# Side-chain swaps in an antibody against a Stenotrophomonas host attachment protein

The target is a host attachment protein from Stenotrophomonas, possibly one domain of it: MSLIPQGTWVVVANGRSVRVLRNVGTETQLKLHQDPTPTLDTENVGPSGLQPKENDTGEAAFVKLLADWLNRQALAHHFERLVLVADAVSLGEIRPQLHKEVQARLHAEIVKDWTNIPLDDIEKALNAQRI

The starting antibody Fv, with each chain numbered sequentially: VH: EVQLVESGGGLVQPGGSLRLSCAASGFTFSDYFIHWVRQAPGKGLEWVASIIVYNGETSYADSVKGRFTISADTSKNTAYLQMNSLRAEDTAVYYCARKPVIVWPGVNNKYWGQGTLVTVSS VL: DIQMTQSPSSLSASVGDRVTITCRASQSINNYLAWYQQKPGKAPKLLIYSATRLQSGVPSRFSGSRSGTDFTLTISSLQPEDFATYYCQQEGVLSWTFGQGTKVEIK

Computed backbone of the complex, before any changes:
């Protein structure tokens, strides 16, 4: 079950940055397109209500804003399948803050920091896991 | 076939040291976490430590922090648990287990070894 | 730190009984929960992964369910080979947490 359906979001993050990728190819011939980096802003906290606390570290604050953003995208039905890629610390902080609608769309979880990996290499890594 | 084989268990005095090995075969070692889990005689399962093989990142239970060190050698496909300052309460069967770095829906790639006994007694 | 509270610690049951074992997580763990069976002298055997999915080769009388942070293992009709100790396990990204275990004994 390593196939990634067409239109799947591949969200790649660490404690400081995020890349939003989509499979614009087929599930058998993966092709990733990188969308513009989303603006994460405390002024636009959505229905999930997630906000950084005053004493959060910069990385803890970032991952809370990212989780809130993902929740809003799922509630707005902007994606149907998600591959979430993050380093271990960031993933551990993101997991408990995800709305059930994100959880329902979660297709795969990858414990790696791919934020600085070329798109072609991300494609190769995802394809290698299929075999 | 997937195999995890623990070794290095034995009898050791309190305050002593012991190194356990978890020899892996049949899979790409760097695609996995390795965990150590122990079980004292007649007691429940207790997670001890983990390592992400590809980057060396580790985590430890509070009960062993500062005394135990987990490591991995990709050239030998082997994980280790160095146990120092051993205490009687560290007496247990020690299991190693793998967990994949990539978790796919409907796929379970966890696998457990058969364990190695460590006895800490004077 | 995530704590798993498993109950009961033990139970006595007869062959054919429906058995229910519960675990509660101290915070949200999504579906990152597994159930294991262990017999004396043996390594734990995986029964359920991802809270509700049956491991290959495990009889269909075993099932898992989730309601929020409450997780349940059910054995619909207990068989002689099911007398064992059962553990839930939370699977964190870097760490695992086990429940205390439930010993299922012959009544």
């Amino acid at each position: 079950m390593s196939l990634i359906p067409q239109g799947t979001w591949v969200v790649v993050a660490n404690g400081r940055s995020v890349r939003v990728l989509r499979n614009v190819g087929t599930e058998t011939q993966l092709k990733l397109h990188q969308d513009p980096t989303p603006t994460l802003d405390t002024e636009n906290v959505g229905p999930s209500g997630l906000q950084p606390k005053e004493n959060d570290t910069g990385e803890a604050a970032f991952v809370k804003l990212l989780a809130d953003w993902l929740n809003r995208q799922a509630l707005a039905h902007h994606f149907e399948r998600l591959v979430l890629v993050a380093d271990a610390v960031s993933l551990g902080e993101i997991r408990p803050q995800l709305h059930k609608e994100v959880q329902a769309r979660l297709h795969a979880e990858i414990v790696k920091d791919w934020t600085n990996i070329p798109l072609d290499d991300i494609e190769k890594a995802l394809n290698a896991q299929r075999i | 076939e997937v195999q995890l084989v623990e070794s290095g268990g034995g009898l050791v005095q309190p305050g002593g040291s012991l190194r356990l090995s978890c020899a892996a075969s049949g899979f790409t070692f760097s695609d996995y976490f390795i965990h150590w889990v122990r079980q004292a005689p007649g007691k429940g399962l207790e997670w001890v430590a983990s390592i992400i093989v590809y980057n060396g990142e580790t985590s430890y239970a509070d009960s062993v922090k500062g005394r135990f060190t987990i490591s991995a050698d990709t050239s030998k496909n082997t994980a280790y648990l160095q146990m120092n300052s051993l205490r009687a309460e560290d007496t247990a069967v020690y299991y190693c287990a793998r967990k994949p770095v990539i978790v796919w829906p409907g796929v379970n790639n966890k696998y457990w070894g058969q364990g190695t006994l460590v006895t800490v007694s004077s | 730190d995530i704590q798993m509270t498993q109950s009961p610690s033990s139970l006595s049951a007869s062959v054919g009984d429906r058995v229910t074992i519960t675990c509660r997580a101290s915070q949200s763990i999504n579906n990152y929960l597994a159930w294991y069976q262990q017999k004396p002298g043996k390594a734990p055997k995986l029964l359920i992964y991802s809270a509700t999915r049956l491991q290959s080769g495990v009889p269909s009388r075993f099932s898992g369910s989730r309601s929020g942070t409450d997780f349940t293992l059910t054995i619909s009709s207990l068989q002689p080979e099911d007398f064992a100790t059962y553990y839930c396990q939370q699977e964190g990204v870097l760490s695992w947490t086990f429940g205390q275990g439930t010993k299922v004994e012959i009544k």

All structures and outcomes here come from a prediction model, and no binding was measured.

## 1. Light-chain Y32K

Q: What does lysine do in place of this CDR-L1 tyrosine?

A: Computed binding goes down sharply. Y32 lies against target R95 and E109 and hydrogen-bonds to E109. Lysine forms a salt bridge with E109 but also brings positive charge close to R95. Repulsion and the loss of the ring probably outweigh the new ion pair.

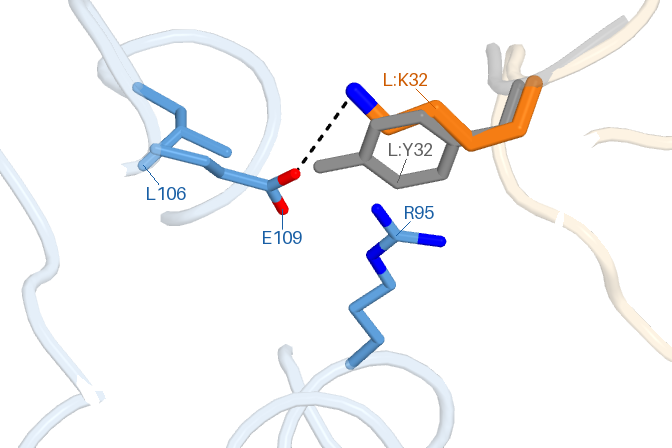
Light-chain Y32K near target R95, L106 and E109, with the old side chain gray, the new one orange and target residues blue. In every panel, a dashed line is a polar contact in that particular model; a bond that most other predictions lack is treated as absent in the text.

## 2. Heavy-chain I102S + light-chain E91D

Q: How do shorter side chains in CDR-H3 and CDR-L3 fare together?

A: The mutant comes out far behind in the prediction, with no reliable placement on the target. In the baseline, I102 rests against target I110 and Q129, while the backbone of E91 hydrogen-bonds to target R95. Serine offers much less hydrophobic surface, but either swap could be responsible.

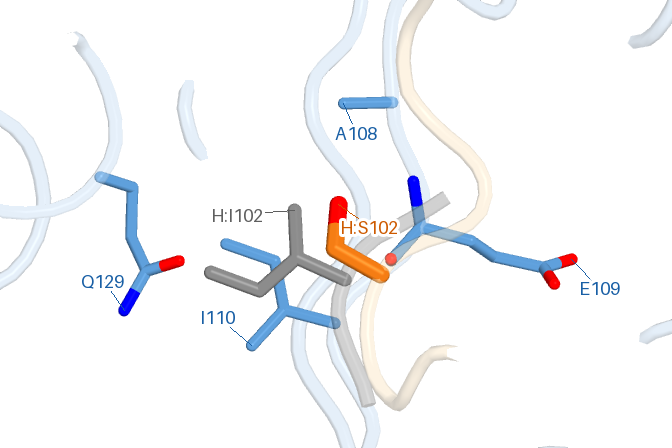
Heavy-chain I102S laid onto the earlier pose, with target A108, E109, I110 and Q129.

## 3. Light-chain Y32G

Q: What if this position has no side chain at all?

A: Computed binding goes down. Glycine keeps no steady contact with the target, giving up the tyrosine's hold on target R95 and E109. Since no charge is added, the tyrosine itself appears to contribute.

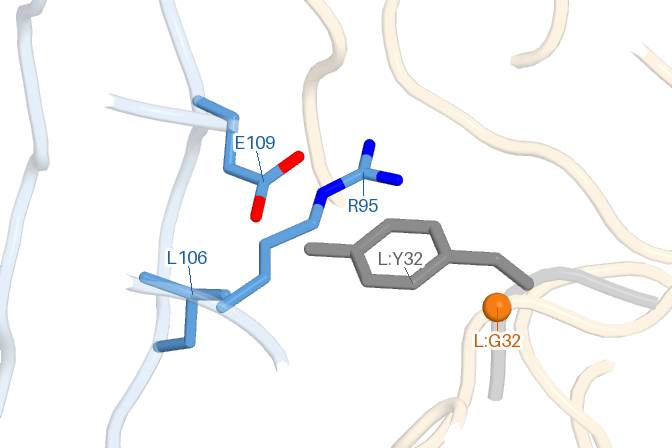
Light-chain Y32G with target R95, L106 and E109.

## 4. Heavy-chain W104F + light-chain E91Q

Q: What follows from a smaller ring in CDR-H3 and an amide in CDR-L3?

A: Computed binding drops steeply, and the model cannot settle on a pose. Baseline W104 spans target M1, S2, I4, H107 and A108. Phenylalanine might cover less of that patch, but its effect cannot be separated from that of E91Q.

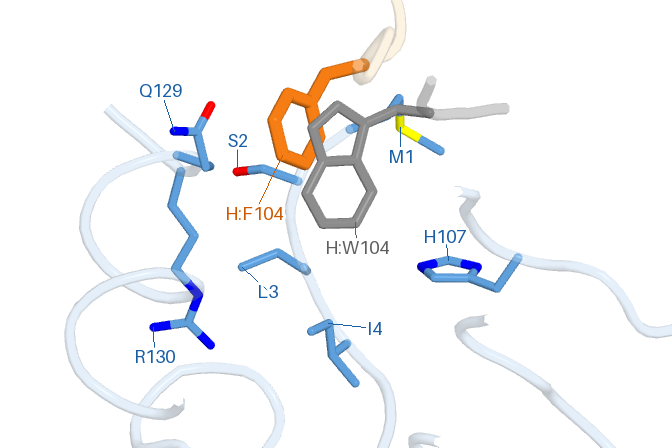
Heavy-chain W104F laid onto the earlier pose, with target residues including M1, S2, I4 and H107.

## 5. Light-chain E91Q

Q: What does the amide do on its own?

A: This mutant falls far behind in the prediction, again without a dependable pose. E91Q alone is therefore enough for a loss like the previous one. The contacts do not explain why, since E91 bonds to target R95 through its backbone. Its charge may help support the surrounding loops.

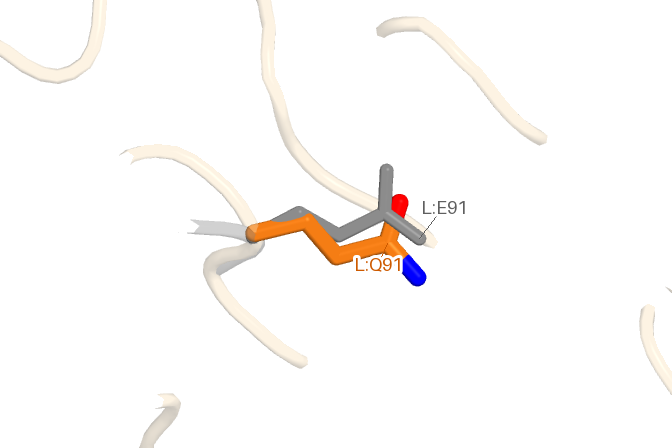
Light-chain E91Q laid onto the earlier pose, with no target residue close enough to be drawn.

## 6. Heavy-chain Y54F + I102L

Q: What happens when CDR-H2 loses a hydroxyl and a CDR-H3 side chain moves its branch?

A: Computed binding goes down by a wide margin, and the pose shifts. Y54 hydrogen-bonds to the backbone of target V111 and leans on K112, whereas F54 makes no lasting contact. L102 leaves target I110 and Q129 and only grazes H78. Heavy-chain V107 also loses target M1, and light-chain N30 loses Q103. Both swaps look conservative, and neither can be singled out.

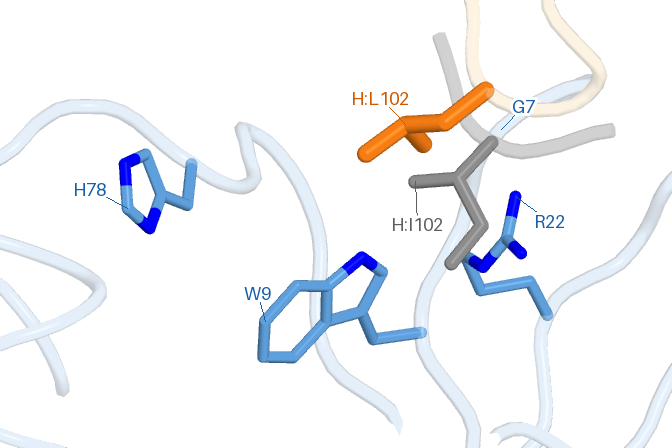
Heavy-chain I102L, with the old binder laid onto the new pose, near target G7, W9, R22 and H78.

## 7. Light-chain Y32S

Q: Can a small side chain with a hydroxyl stand in for tyrosine?

A: Serine comes out behind in the prediction. It just brushes target R95 and loses the bond to E109, and heavy-chain V107 lets go of target M1. The ring probably supplies both contact surface and the reach that the hydroxyl needs.

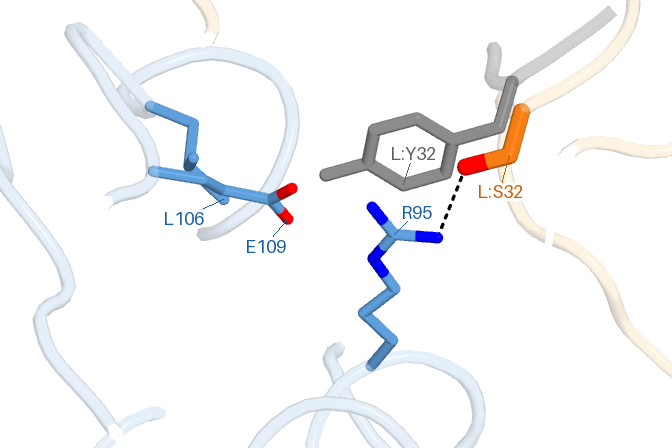
Light-chain Y32S with target R95, L106 and E109.

## 8. Heavy-chain Y54D + P105F

Q: How does an acid in CDR-H2 combine with a new ring in CDR-H3?

A: Computed binding is about unchanged, so the baseline stays. D54 trades the hydrogen bond to target V111 for a salt bridge with K112. Where P105 touches only target H107, F105 spreads from L106 to E109 and bonds backbone to backbone with H107. Light-chain N30 gains a hydrogen bond to target Q103. Gains and losses may cancel, or both swaps may matter little.

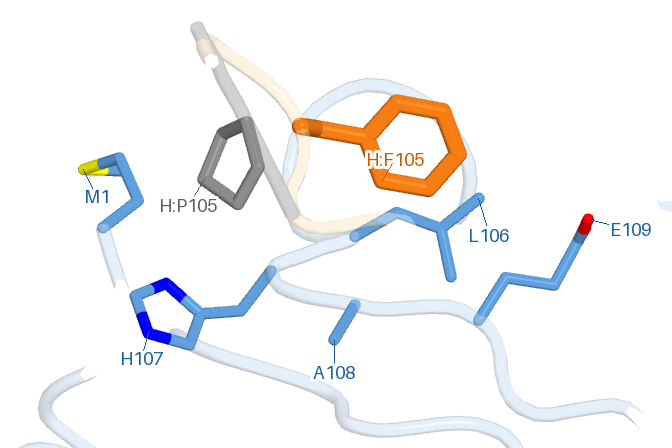
Heavy-chain P105F with target M1, L106, H107, A108 and E109.

## 9. Heavy-chain K99S

Q: What does serine do in place of this lysine at the base of CDR-H3?

A: Computed binding goes up, and this mutant becomes the baseline. K99 holds a positive charge near target R95, while serine has no steady target contact, so relief of repulsion is the likely benefit. Elsewhere, light-chain N30 gains a hydrogen bond to the backbone of target L98, and heavy-chain V107 loses target M1.

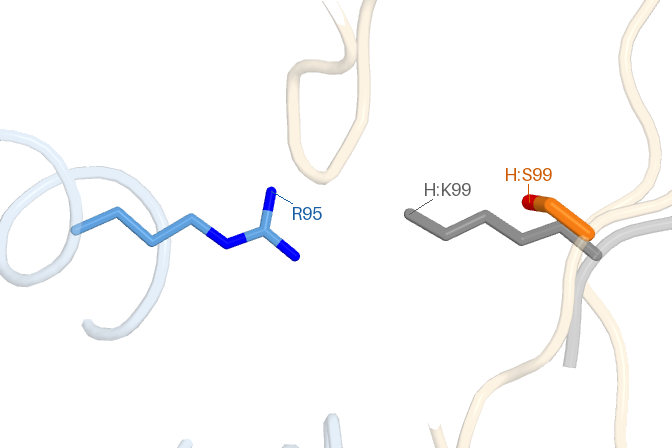
Heavy-chain K99S with target R95.

## 10. Light-chain Y32R

Q: With heavy-chain K99S in place, how does arginine compare with tyrosine?

A: It comes out behind the baseline in the prediction. Like lysine, it pairs with target E109 while crowding R95 with like charge. Light-chain N30 loses its bond to target L98, and light-chain V93 loses touch with R95. A salt bridge again seems a poor exchange for the neutral ring.

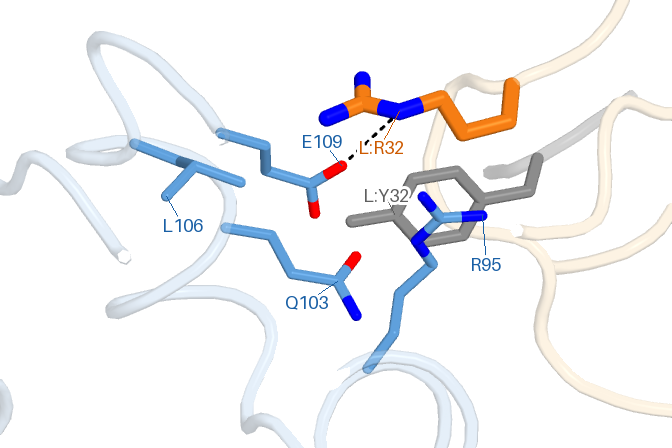
Light-chain Y32R with target R95, Q103, L106 and E109.

## 11. Light-chain V93I

Q: What does one more carbon do at this CDR-L3 position?

A: The prediction comes out about level, and valine is kept. V93 nestles against target A88, L91, G92, R95 and V111, and isoleucine retains all but G92. This largely nonpolar patch appears to accept either branched side chain.

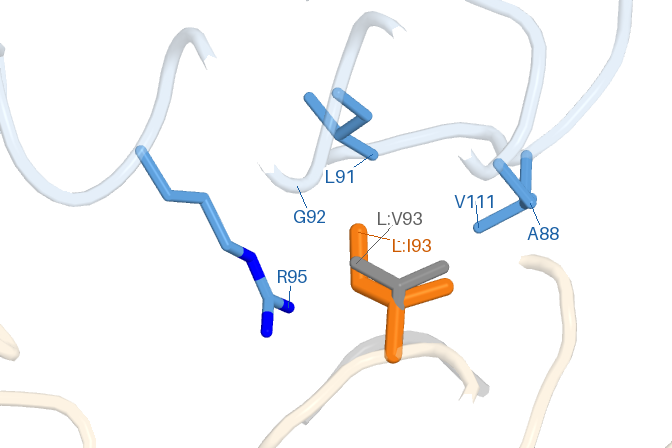
Light-chain V93I with target A88, L91, G92, R95 and V111.

## 12. Heavy-chain Y54Q + V103K

Q: What comes of an amide in CDR-H2 and a lysine in CDR-H3?

A: Computed binding goes down. Q54 keeps the hydrogen bond to target V111 and adds one to K112. K103 preserves valine's backbone pairing with target E109 but puts positive charge near R95, and light-chain N30 loses its bond to target L98. Repulsion would fit the earlier mutants, though losing the Y54 ring could also matter.

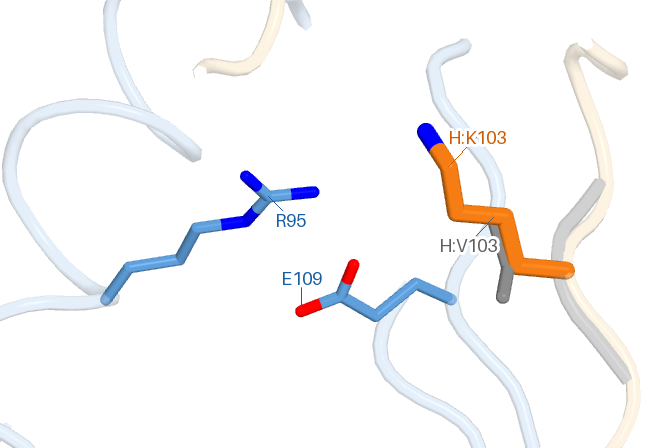
Heavy-chain V103K with target R95 and E109.

## 13. Heavy-chain D31S + Y54R

Q: What if CDR-H1 loses an acid while CDR-H2 gains a base?

A: The pair lands far behind in the prediction, in a shifted pose. D31 only skims target Q129, and serine makes no steady contact. R54 gives up the bond to target V111 and sits near the like-charged K112. That repulsion is a plausible cause, but the swaps are not tested apart.

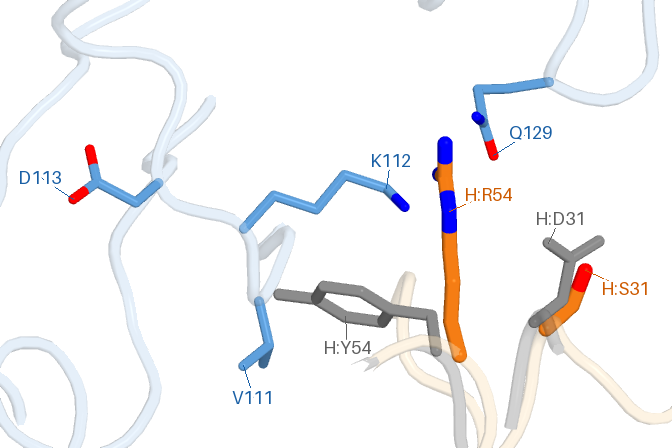
Heavy-chain D31S + Y54R with target V111, K112, D113 and Q129.

## 14. Heavy-chain V103I + P105T

Q: How do isoleucine and threonine fare on either side of heavy-chain W104?

A: This mutant comes out ahead in the prediction and becomes the baseline, with K99S retained. I103 keeps the backbone pairing with target E109 and now also presses against that residue. T105 still touches target H107, pairs with it backbone to backbone, and hydrogen-bonds to the backbones of L106 and H107. Unlike proline, threonine has a backbone NH and a hydroxyl, which plausibly suit the edge of the neighboring target strand. The credit belongs to the two swaps jointly.

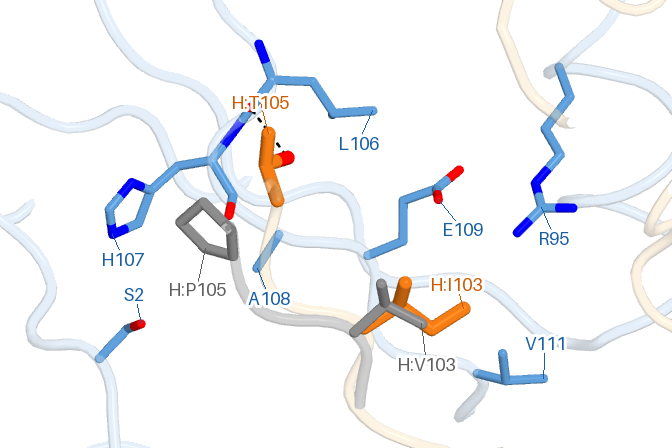
Heavy-chain V103I + P105T with target residues including L106, H107, A108 and E109.

## 15. Light-chain Y32F + E91R

Q: What happens when the CDR-L1 ring loses its hydroxyl and CDR-L3 reverses a charge?

A: Computed binding goes down heavily. F32 still lies against target R95 and E109 but lacks the hydrogen bonds that Y32 makes to target Q103 and E109 in this baseline. R91 keeps the backbone bond to R95. Since E91Q alone fares so poorly, the missing hydroxyl cannot simply take the blame.

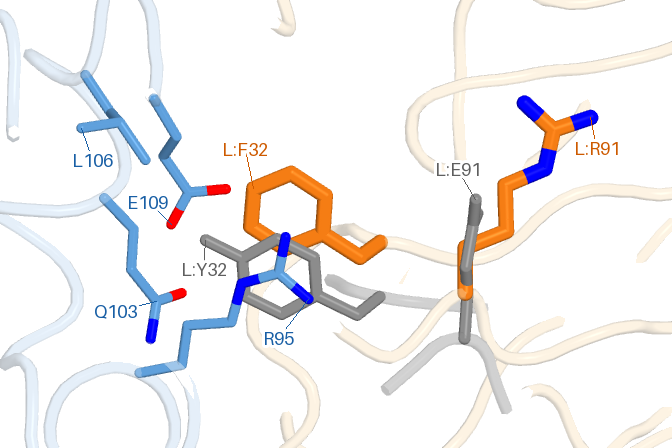
Light-chain Y32F + E91R with target R95, Q103, L106 and E109.

## 16. Light-chain Y32S + E91F

Q: What if position 32 shrinks while position 91 takes a ring?

A: The mutant ends up far behind in the prediction, with no trustworthy pose from which to read contacts. It removes both the tyrosine that meets target R95, Q103 and E109 and the glutamate at position 91. Earlier single swaps suggest that each loss may contribute.

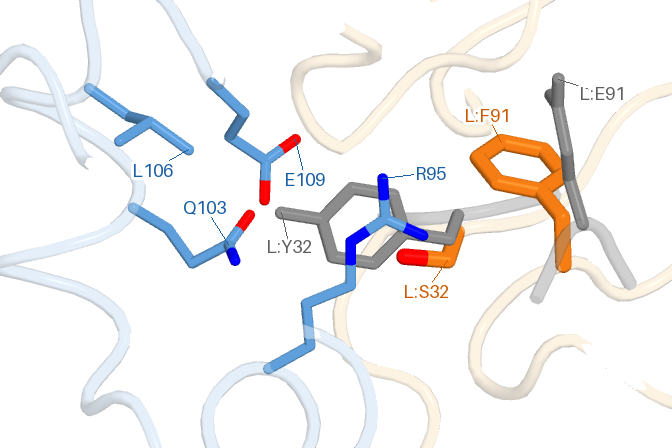
Light-chain Y32S + E91F laid onto the earlier pose, with target R95, Q103, L106 and E109.

## What the predictions favor

The best design carries heavy-chain K99S + V103I + P105T. It comes out far ahead of the start in the prediction, with a confidently modelled interface.

Its sequence is: VH: EVQLVESGGGLVQPGGSLRLSCAASGFTFSDYFIHWVRQAPGKGLEWVASIIVYNGETSYADSVKGRFTISADTSKNTAYLQMNSLRAEDTAVYYCARSPVIIWTGVNNKYWGQGTLVTVSS VL: DIQMTQSPSSLSASVGDRVTITCRASQSINNYLAWYQQKPGKAPKLLIYSATRLQSGVPSRFSGSRSGTDFTLTISSLQPEDFATYYCQQEGVLSWTFGQGTKVEIK

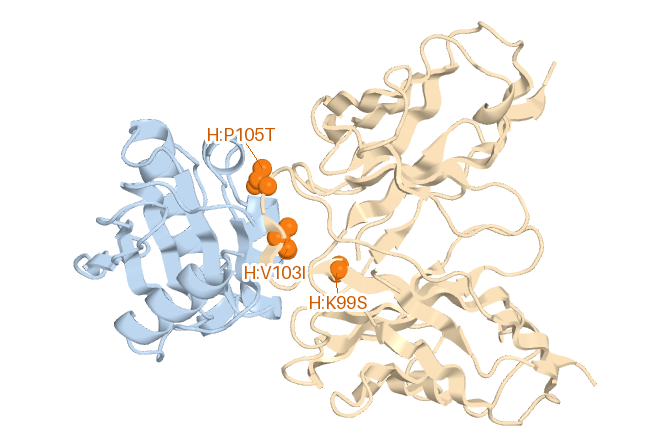
The final complex, with the target pale blue, the binder pale orange and the side chains that differ from the start as orange spheres.

The predictions favor a CDR-H3 that runs along the target strand, with heavy-chain V101, I103 and T105 pairing backbone to backbone with target V111, E109 and H107. The favored combination is a branched hydrophobe at 103 and a small hydrogen-bonding residue at 105. Heavy-chain I102 and W104 add nonpolar bulk, and heavy-chain F33 and Y54 meet target V111, though none of these is tested alone.

On the light chain, the predictions favor tyrosine at 32, with its ring against target R95 and E109 and its hydroxyl bonded to Q103 and E109. Position 93 suits valine or isoleucine. Glutamate is best kept at 91, as every mutant that replaces it falls far behind in the prediction.

The main thing to avoid is positive charge near target R95, even when it offers a salt bridge to E109, and probably near K112 too. At heavy-chain position 99, the predictions prefer a small neutral side chain that leaves R95 alone.